Designing a minibinder against the Celp0028 effector-like protein

The starting design is a helical minibinder of 83 residues. It is modelled with its first helix lying across strands of the target, the Celp0028 effector-like protein from Hypocreomycetidae, while its fourth and fifth helices add contacts alongside.

Target sequence: MLSSNLLAAFLLSSVTALPSSRTYAPDDVIVILSDGSTGVMKAAEYDLLEAGTPVASPAASQNDTAASPISRRCEQSTEFQVISDEVLLGWDIAISPIAASIDGDATIAVSAGHSVSNTLSIGSSISTSFAEGILGMSMSIDYSQTWSTENSQSLSFAIPAGKYGVIISQPSIRRITGHVWSGCTDGPERKRTDFTSDSYENQNYGSMLWIKGVLRLCSSDKYPIPFCNGQGEHR

Starting design: SEQLERDYSRVRRYVARAQTAKSPEARREAIRKLDEVVREGELPEEDRRKFQRVVEEAKRLPPEEWRKLINSPEFKEVMEILQ

Predicted structure:
Amino acid sequence: MLSSNLLAAFLLSSVTALPSSRTYAPDDVIVILSDGSTGVMKAAEYDLLEAGTPVASPAASQNDTAASPISRRCEQSTEFQVISDEVLLGWDIAISPIAASIDGDATIAVSAGHSVSNTLSIGSSISTSFAEGILGMSMSIDYSQTWSTENSQSLSFAIPAGKYGVIISQPSIRRITGHVWSGCTDGPERKRTDFTSDSYENQNYGSMLWIKGVLRLCSSDKYPIPFCNGQGEHR
Amino acid sequence: SEQLERDYSRVRRYVARAQTAKSPEARREAIRKLDEVVREGELPEEDRRKFQRVVEEAKRLPPEEWRKLINSPEFKEVMEILQ
Repeated sequence: MLSSNLLAAFLLSSVTALPSSRTYAPDDVIVILSDGSTGVMKAAEYDLLEAGTPVASPAASQNDTAASPISRRCEQSTEFQVISDEVLLGWDIAISPIAASIDGDATIAVSAGHSVSNTLSIGSSISTSFAEGILGMSMSIDYSQTWSTENSQSLSFAIPAGKYGVIISQPSIRRITGHVWSGCTDGPERKRTDFTSDSYENQNYGSMLWIKGVLRLCSSDKYPIPFCNGQGEHR
Repeated sequence: SEQLERDYSRVRRYVARAQTAKSPEARREAIRKLDEVVREGELPEEDRRKFQRVVEEAKRLPPEEWRKLINSPEFKEVMEILQ
């Protein structure tokens, strides 16, 4: 009595609808439109438009860049000074496997397992957790936030015949740079260290939740595939 | 001079505190102190005028628009002076 009806009900439990999928052409570029939604632009058109966004340099290791003696007869403080708060175009992040196409019939899809995190790089004289507390609150950045590709078949690209291809994200990075002043900060005997903060925003690409940026196919006649933006190779 | 360096350091401090204030009240207090140092400090008149323009924008802009201030030419000029 229990086995047939309960087993049938159990086997019918929760079917998650898969997101609808779309296969993009090799020269399609998924962009953020002025109204904040996603749209599609041909690569030739996209490349002609100045994206207007400077390409991010890698964050350098931060060092203490100034050493001043600290007066012992003053009130000690720690002050964070923001110098810039810009949006940059990030280097390629691979969000699919690499595949080859012989006849132009191969496609690849976004897959899980790729991740990126909000980061703060700061000179060693300042506690990272302390700095994350101050900057996180004041700049509305969650430094514990990570992003990973969802398990999604919703975005696929065709690969041109005779080429290797990989789907890439070129994220919009909010880069904040500045100094931390410590010691007797109201006098000449203050110490300065540098910081760099990189952070990302959410964006839906159909049913895929990822970081805001540009999605496109990066393809090459050769393996490994050179980065389409930035320095490096996809392997 | 020692007083001049102290006044520049106070400007730097209160700009920093306004940028990283925990609350609207703390931000307003940091801007008030910044305004006081800029008006009453022994600063070169050229630099005082530049700082005053930033103070007036800091008073006017709501917190969510401060990225516009930080990226403005006026603010970048002030940060060059305060380096």

All structures and effects described here come from computation, and none is measured in an experiment. Each variant is compared with the template, the best design so far, and every change is made in the binder.

1. What happens with aspartate in place of Gln19 in helix 1 and leucine in place of Ile70 in helix 4? The variant ranks far worse, and no reliable pose emerges. In the template, both residues touch the target's Val82, and Gln19 hydrogen-bonds to its backbone. Aspartate is shorter and cannot normally donate a hydrogen bond, which may matter, although leucine could share the blame.

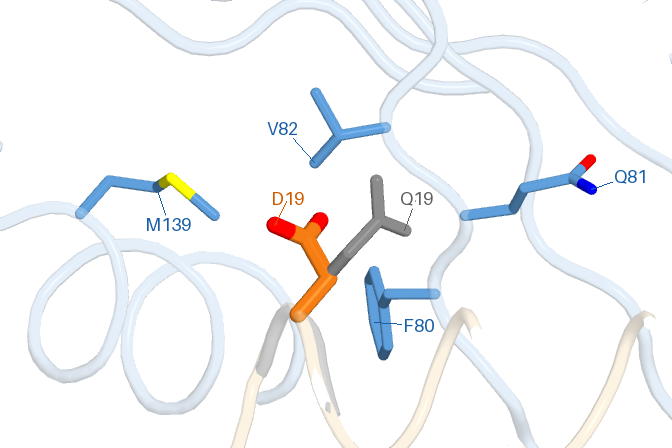
Aspartate in place of Gln19, overlaid on the template's pose near target Gln81 and Val82, with the old side chain gray, the new one orange and target residues blue. The close-ups each come from a single predicted structure, whose polar contacts are dashed; the text counts only contacts that most of the models share.

2. How does the design fare with leucine in place of Glu5, glutamate in place of Arg13 and alanine in place of Ile70? Predicted affinity is far lower, and the binder sits differently. Glu5 and Arg13 give up salt bridges to the target's Arg190 and Asp186. Leu5 settles against a hydrophobic patch including target Ile98 and Tyr164, Glu13 lies near the like charges of target Asp103 and Asp105, and Ala70 has no lasting contact. Reversing the charge at position 13 plausibly disfavors the original acidic site.

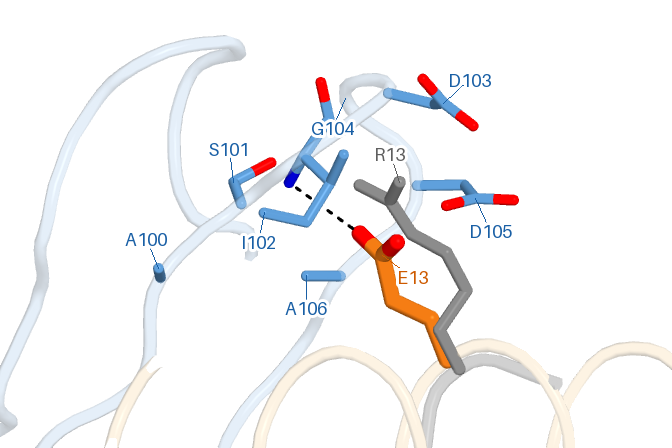
Glutamate in place of Arg13, with the old binder overlaid on the new pose near target Ile102, Asp103 and Asp105.

3. What about valine in place of Glu5 and isoleucine in place of the loop residue Phe75? This pair is predicted to weaken binding greatly. The pose shifts, and Val5 trades the salt bridge for the same target patch that Leu5 finds. Ile75 loses phenylalanine's faint contact with target Val82. A hydrophobic residue at position 5 may encourage a competing pose.

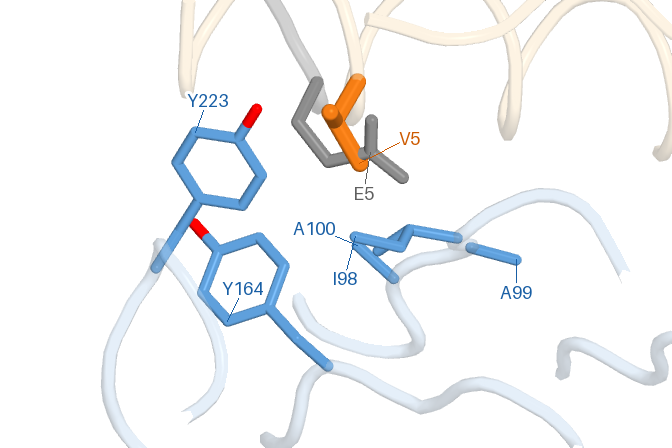
Valine in place of Glu5, with the old binder overlaid on the new pose near target Ile98, Tyr164 and Tyr223.

4. What comes of histidine in place of Ser9 and phenylalanine in place of Ala16, both in helix 1? The result ranks far below the template. His9 moves from the target's Asp186 to Glu79 and Thr185, while Phe16 leaves target Glu79 and Gln81 for Phe80, Val82, Leu135 and Ser138. The binder's Arg13 loses its salt bridge, suggesting that the larger side chains nudge the helix out of position.

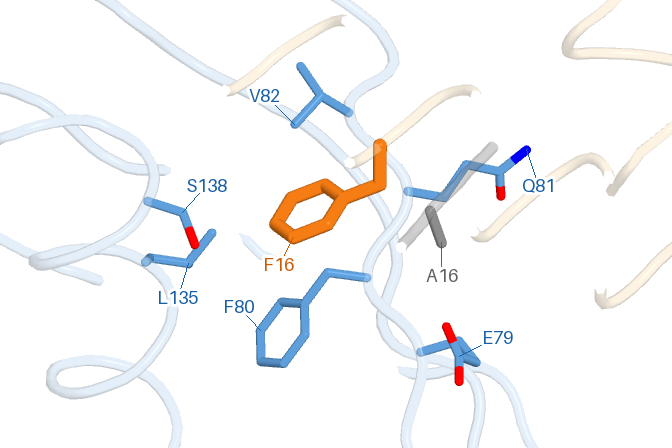
Phenylalanine in place of Ala16, among target Phe80, Val82, Leu135 and Ser138.

5. What is the effect of methionine in place of Gln19, isoleucine in place of Thr20 and proline in place of Lys22? Predicted affinity falls steeply, leaving the binder's placement uncertain. The original residues, at the end of helix 1 and just beyond, contact the target's Val82, Ile134, Met137 and Ser138. Methionine lacks glutamine's amide, isoleucine lacks threonine's hydroxyl, and proline constrains the loop, so any of the three could be responsible.

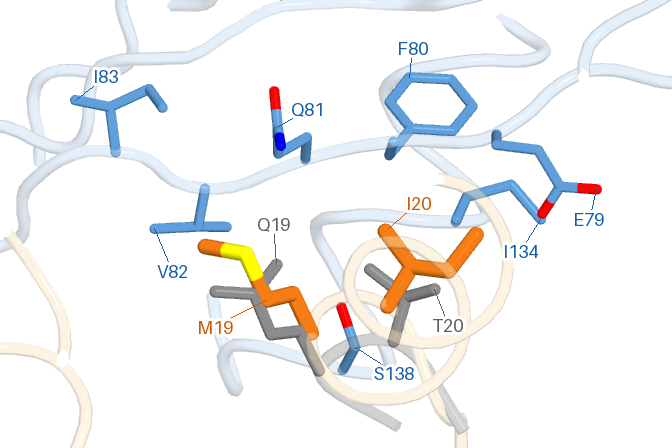
Isoleucine in place of Thr20 and methionine in place of Gln19, overlaid on the template's pose near target Val82, Ile134 and Ser138.

6. How do histidine in place of Arg13, aspartate in place of Lys22 and phenylalanine in place of Arg67 perform? Together they rank much worse. His13 hydrogen-bonds to target Glu79, and the binder's Arg10 takes over the salt bridge to target Asp186. Asp22 still touches target Met137, but Phe67 in helix 4 only grazes target Asp85, where arginine forms a salt bridge. Removing three positive charges probably suits this acidic surface poorly.

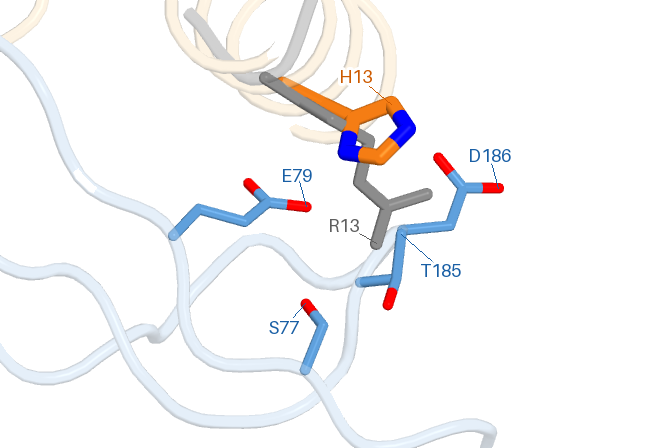
Histidine in place of Arg13, beside target Glu79, Thr185 and Asp186.

7. What follows from glycine in place of Arg12, serine in place of Arg13 and tyrosine in place of Phe75? Binding is predicted to be much weaker, with no dependable pose. In the template, Arg12 rests on target Trp181, and Arg13 reaches target Glu79 and Asp186. Neither small replacement is likely to span those distances, and glycine may also loosen the helix. Tyrosine's part is unclear.

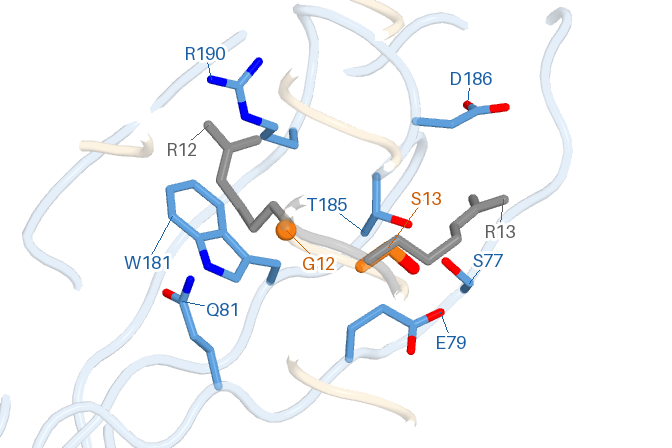
Serine in place of Arg13 and glycine in place of Arg12, overlaid on the template's pose near target Glu79, Trp181 and Asp186.

8. What happens with methionine in place of Arg17 and aspartate in place of Leu82 in helix 5? The variant ranks far worse and cannot be placed with confidence. Methionine cannot reproduce the salt bridge from Arg17 to target Glu79. Leu82 only brushes target Gln81 and Trp181, but a charge there might disturb the binder's own packing.

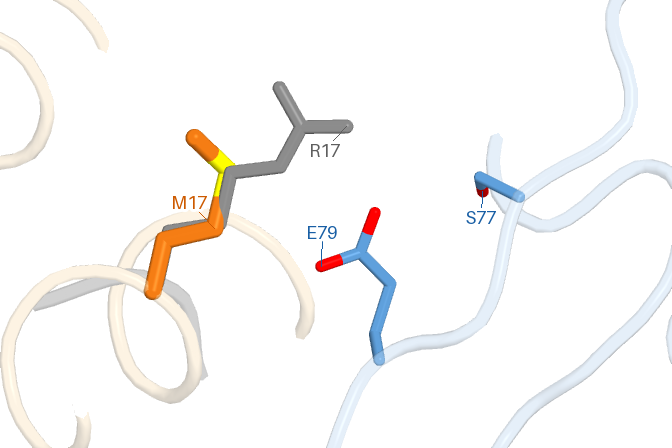
Methionine in place of Arg17, overlaid on the template's pose near target Ser77 and Glu79.

9. How does the design respond to serine in place of Ala16 and tryptophan in place of Ile70? Its predicted affinity is much lower. Ser16 gains a hydrogen bond to the backbone of target Phe80, but Trp70 merely skims target Ile83, whereas isoleucine rests on Val82 and Ser84. The binder's Arg17 and Thr20 also lose packing. The new bond apparently cannot offset a poorer fit.

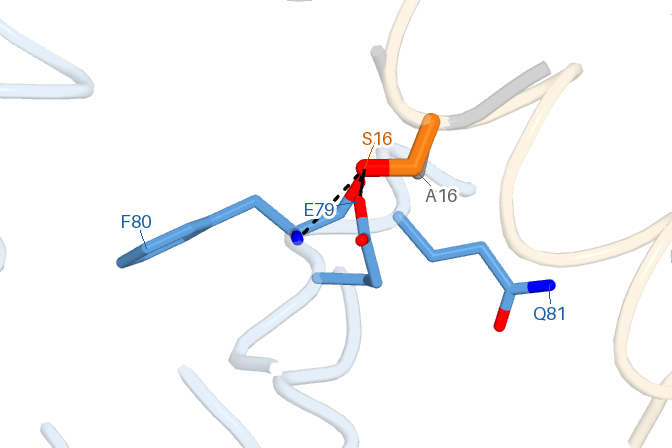
Serine in place of Ala16, beside target Glu79, Phe80 and Gln81.

10. What about leucine in place of Ala16 and glycine in place of the loop residue Ala21? These changes are predicted to weaken binding considerably. Leu16 keeps alanine's contacts with target Glu79 and Gln81, and position 21 stays marginal. The binder's Ser9, Arg12 and Thr20 gain hydrogen bonds to the target's backbone, while packing against target Val82, Ile134 and Met137 is lost. These mixed shifts do not clearly explain so large a drop.

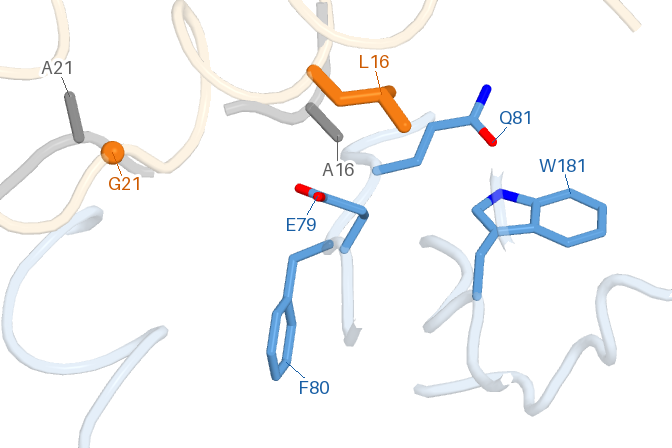
Leucine in place of Ala16 and glycine in place of Ala21, shown with target Glu79, Gln81 and Trp181.

11. What comes of isoleucine in place of Arg12 and of Lys76? The variant ranks far behind, without a trustworthy pose. Removing Arg12 might relieve repulsion from target Arg190, but it takes away a long side chain resting on target Trp181. Removing Lys76 from helix 5 eliminates a salt bridge to target Glu86. Either loss could matter.

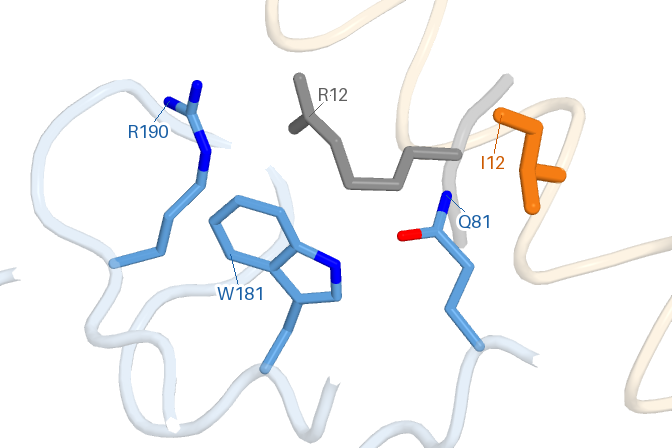
Isoleucine in place of Arg12, overlaid on the template's pose near target Trp181 and Arg190.

12. How do asparagine in place of Arg13, histidine in place of Arg17 and histidine in place of Asn71 fare? Predicted affinity drops sharply, and the pose is unresolved. In the template, the arginines pair with target Asp186 and Glu79, and Asn71 hydrogen-bonds to the backbone of target Asp85. The arginines' replacements probably lack the reach and charge this site favors.

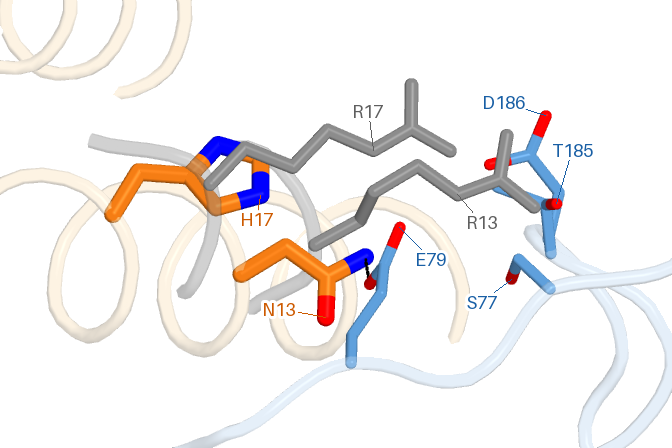
Asparagine in place of Arg13 and histidine in place of Arg17, shown with target Glu79 and Asp186.

13. What is the effect of glutamate in place of Arg28, leucine in place of Pro44 and isoleucine in place of Asn71? The variant ranks better and becomes the template, carrying all three changes forward. Positions 28, in helix 2, and 44, in a loop, make no sustained target contact before or after. In helix 4, Ile71 only grazes target Asp85, losing asparagine's hydrogen bond, and Ile70 leaves target Ser84. The contacts do not account for the gain, which may arise within the binder itself.

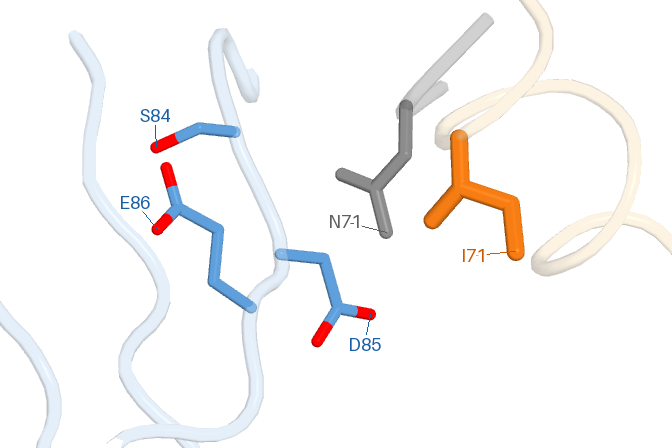
Isoleucine in place of Asn71, beside target Ser84, Asp85 and Glu86.

14. What happens with glutamine in place of Glu5 and phenylalanine in place of Gln19? Binding is predicted to weaken greatly, with no convincing pose. Glu5 has no stable target contact in this template, whereas Gln19 still hydrogen-bonds to the backbone of target Val82. Losing that amide is the likelier cause, consistent with the aspartate and methionine variants.

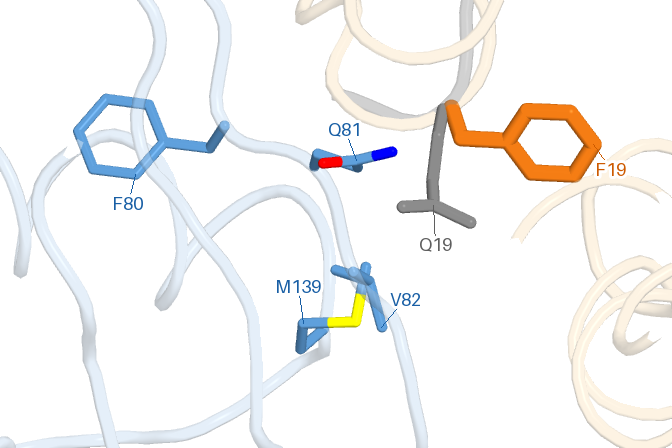
Phenylalanine in place of Gln19, overlaid on the template's pose near target Gln81, Val82 and Met139.

15. What comes of leucine in place of Lys22 and aspartate in place of Glu77 in helix 5? Predicted affinity is higher, and both changes are kept. Lys22 touches target Met137, while Leu22 reaches both Met137 and Ile134, a plausible match for this hydrophobic helix surface. Position 77 stays out of steady contact. The binder's Arg13 and Thr20 gain hydrogen bonds to the backbone of target Gly183 and Phe80, respectively, although Thr20 leaves target Ile134 and Arg67 loses its salt bridge. Neither change can take sole credit.

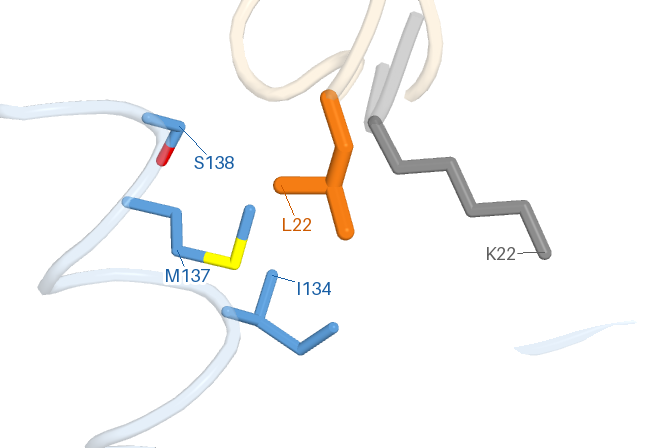
Leucine in place of Lys22, beside target Ile134, Met137 and Ser138.

Variant 15 is the best design overall, with Leu22, Glu28, Leu44, Ile71 and Asp77. It ranks far better than the start, and its interface is predicted with confidence.

Final design: SEQLERDYSRVRRYVARAQTALSPEAREEAIRKLDEVVREGELLEEDRRKFQRVVEEAKRLPPEEWRKLIISPEFKDVMEILQ

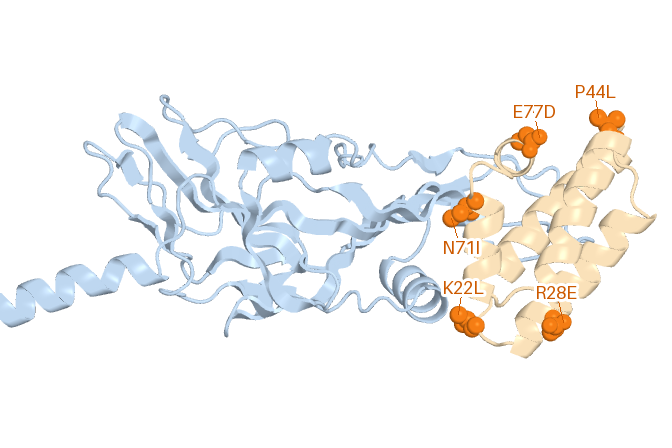
The final complex, with the target pale blue, the binder pale orange and side chains that differ from the start as orange spheres.

What does this target want from a binder? Since every variant combines changes, the lessons for single positions are inferences. The predictions favor an arginine-rich first helix, with Arg12 on target Trp181, and Arg13 and Arg17 paired with target Glu79. Arg13 also hydrogen-bonds to the target's backbone at Ser77, Gly183 and Cys184. They favor small residues at 9 and 16, and the polar Gln19 and Thr20 for hydrogen bonds to the target's backbone at Val82 and Phe80. Hydrophobic side chains suit the flanks, with Leu22 on target Ile134 and Met137, and Ile71 along the target strand from Val82 to Asp85 in the final model.

The predictions argue against shortening or neutralizing those arginines, replacing Ala16, Gln19 or Ile70, and putting a hydrophobic residue at position 5.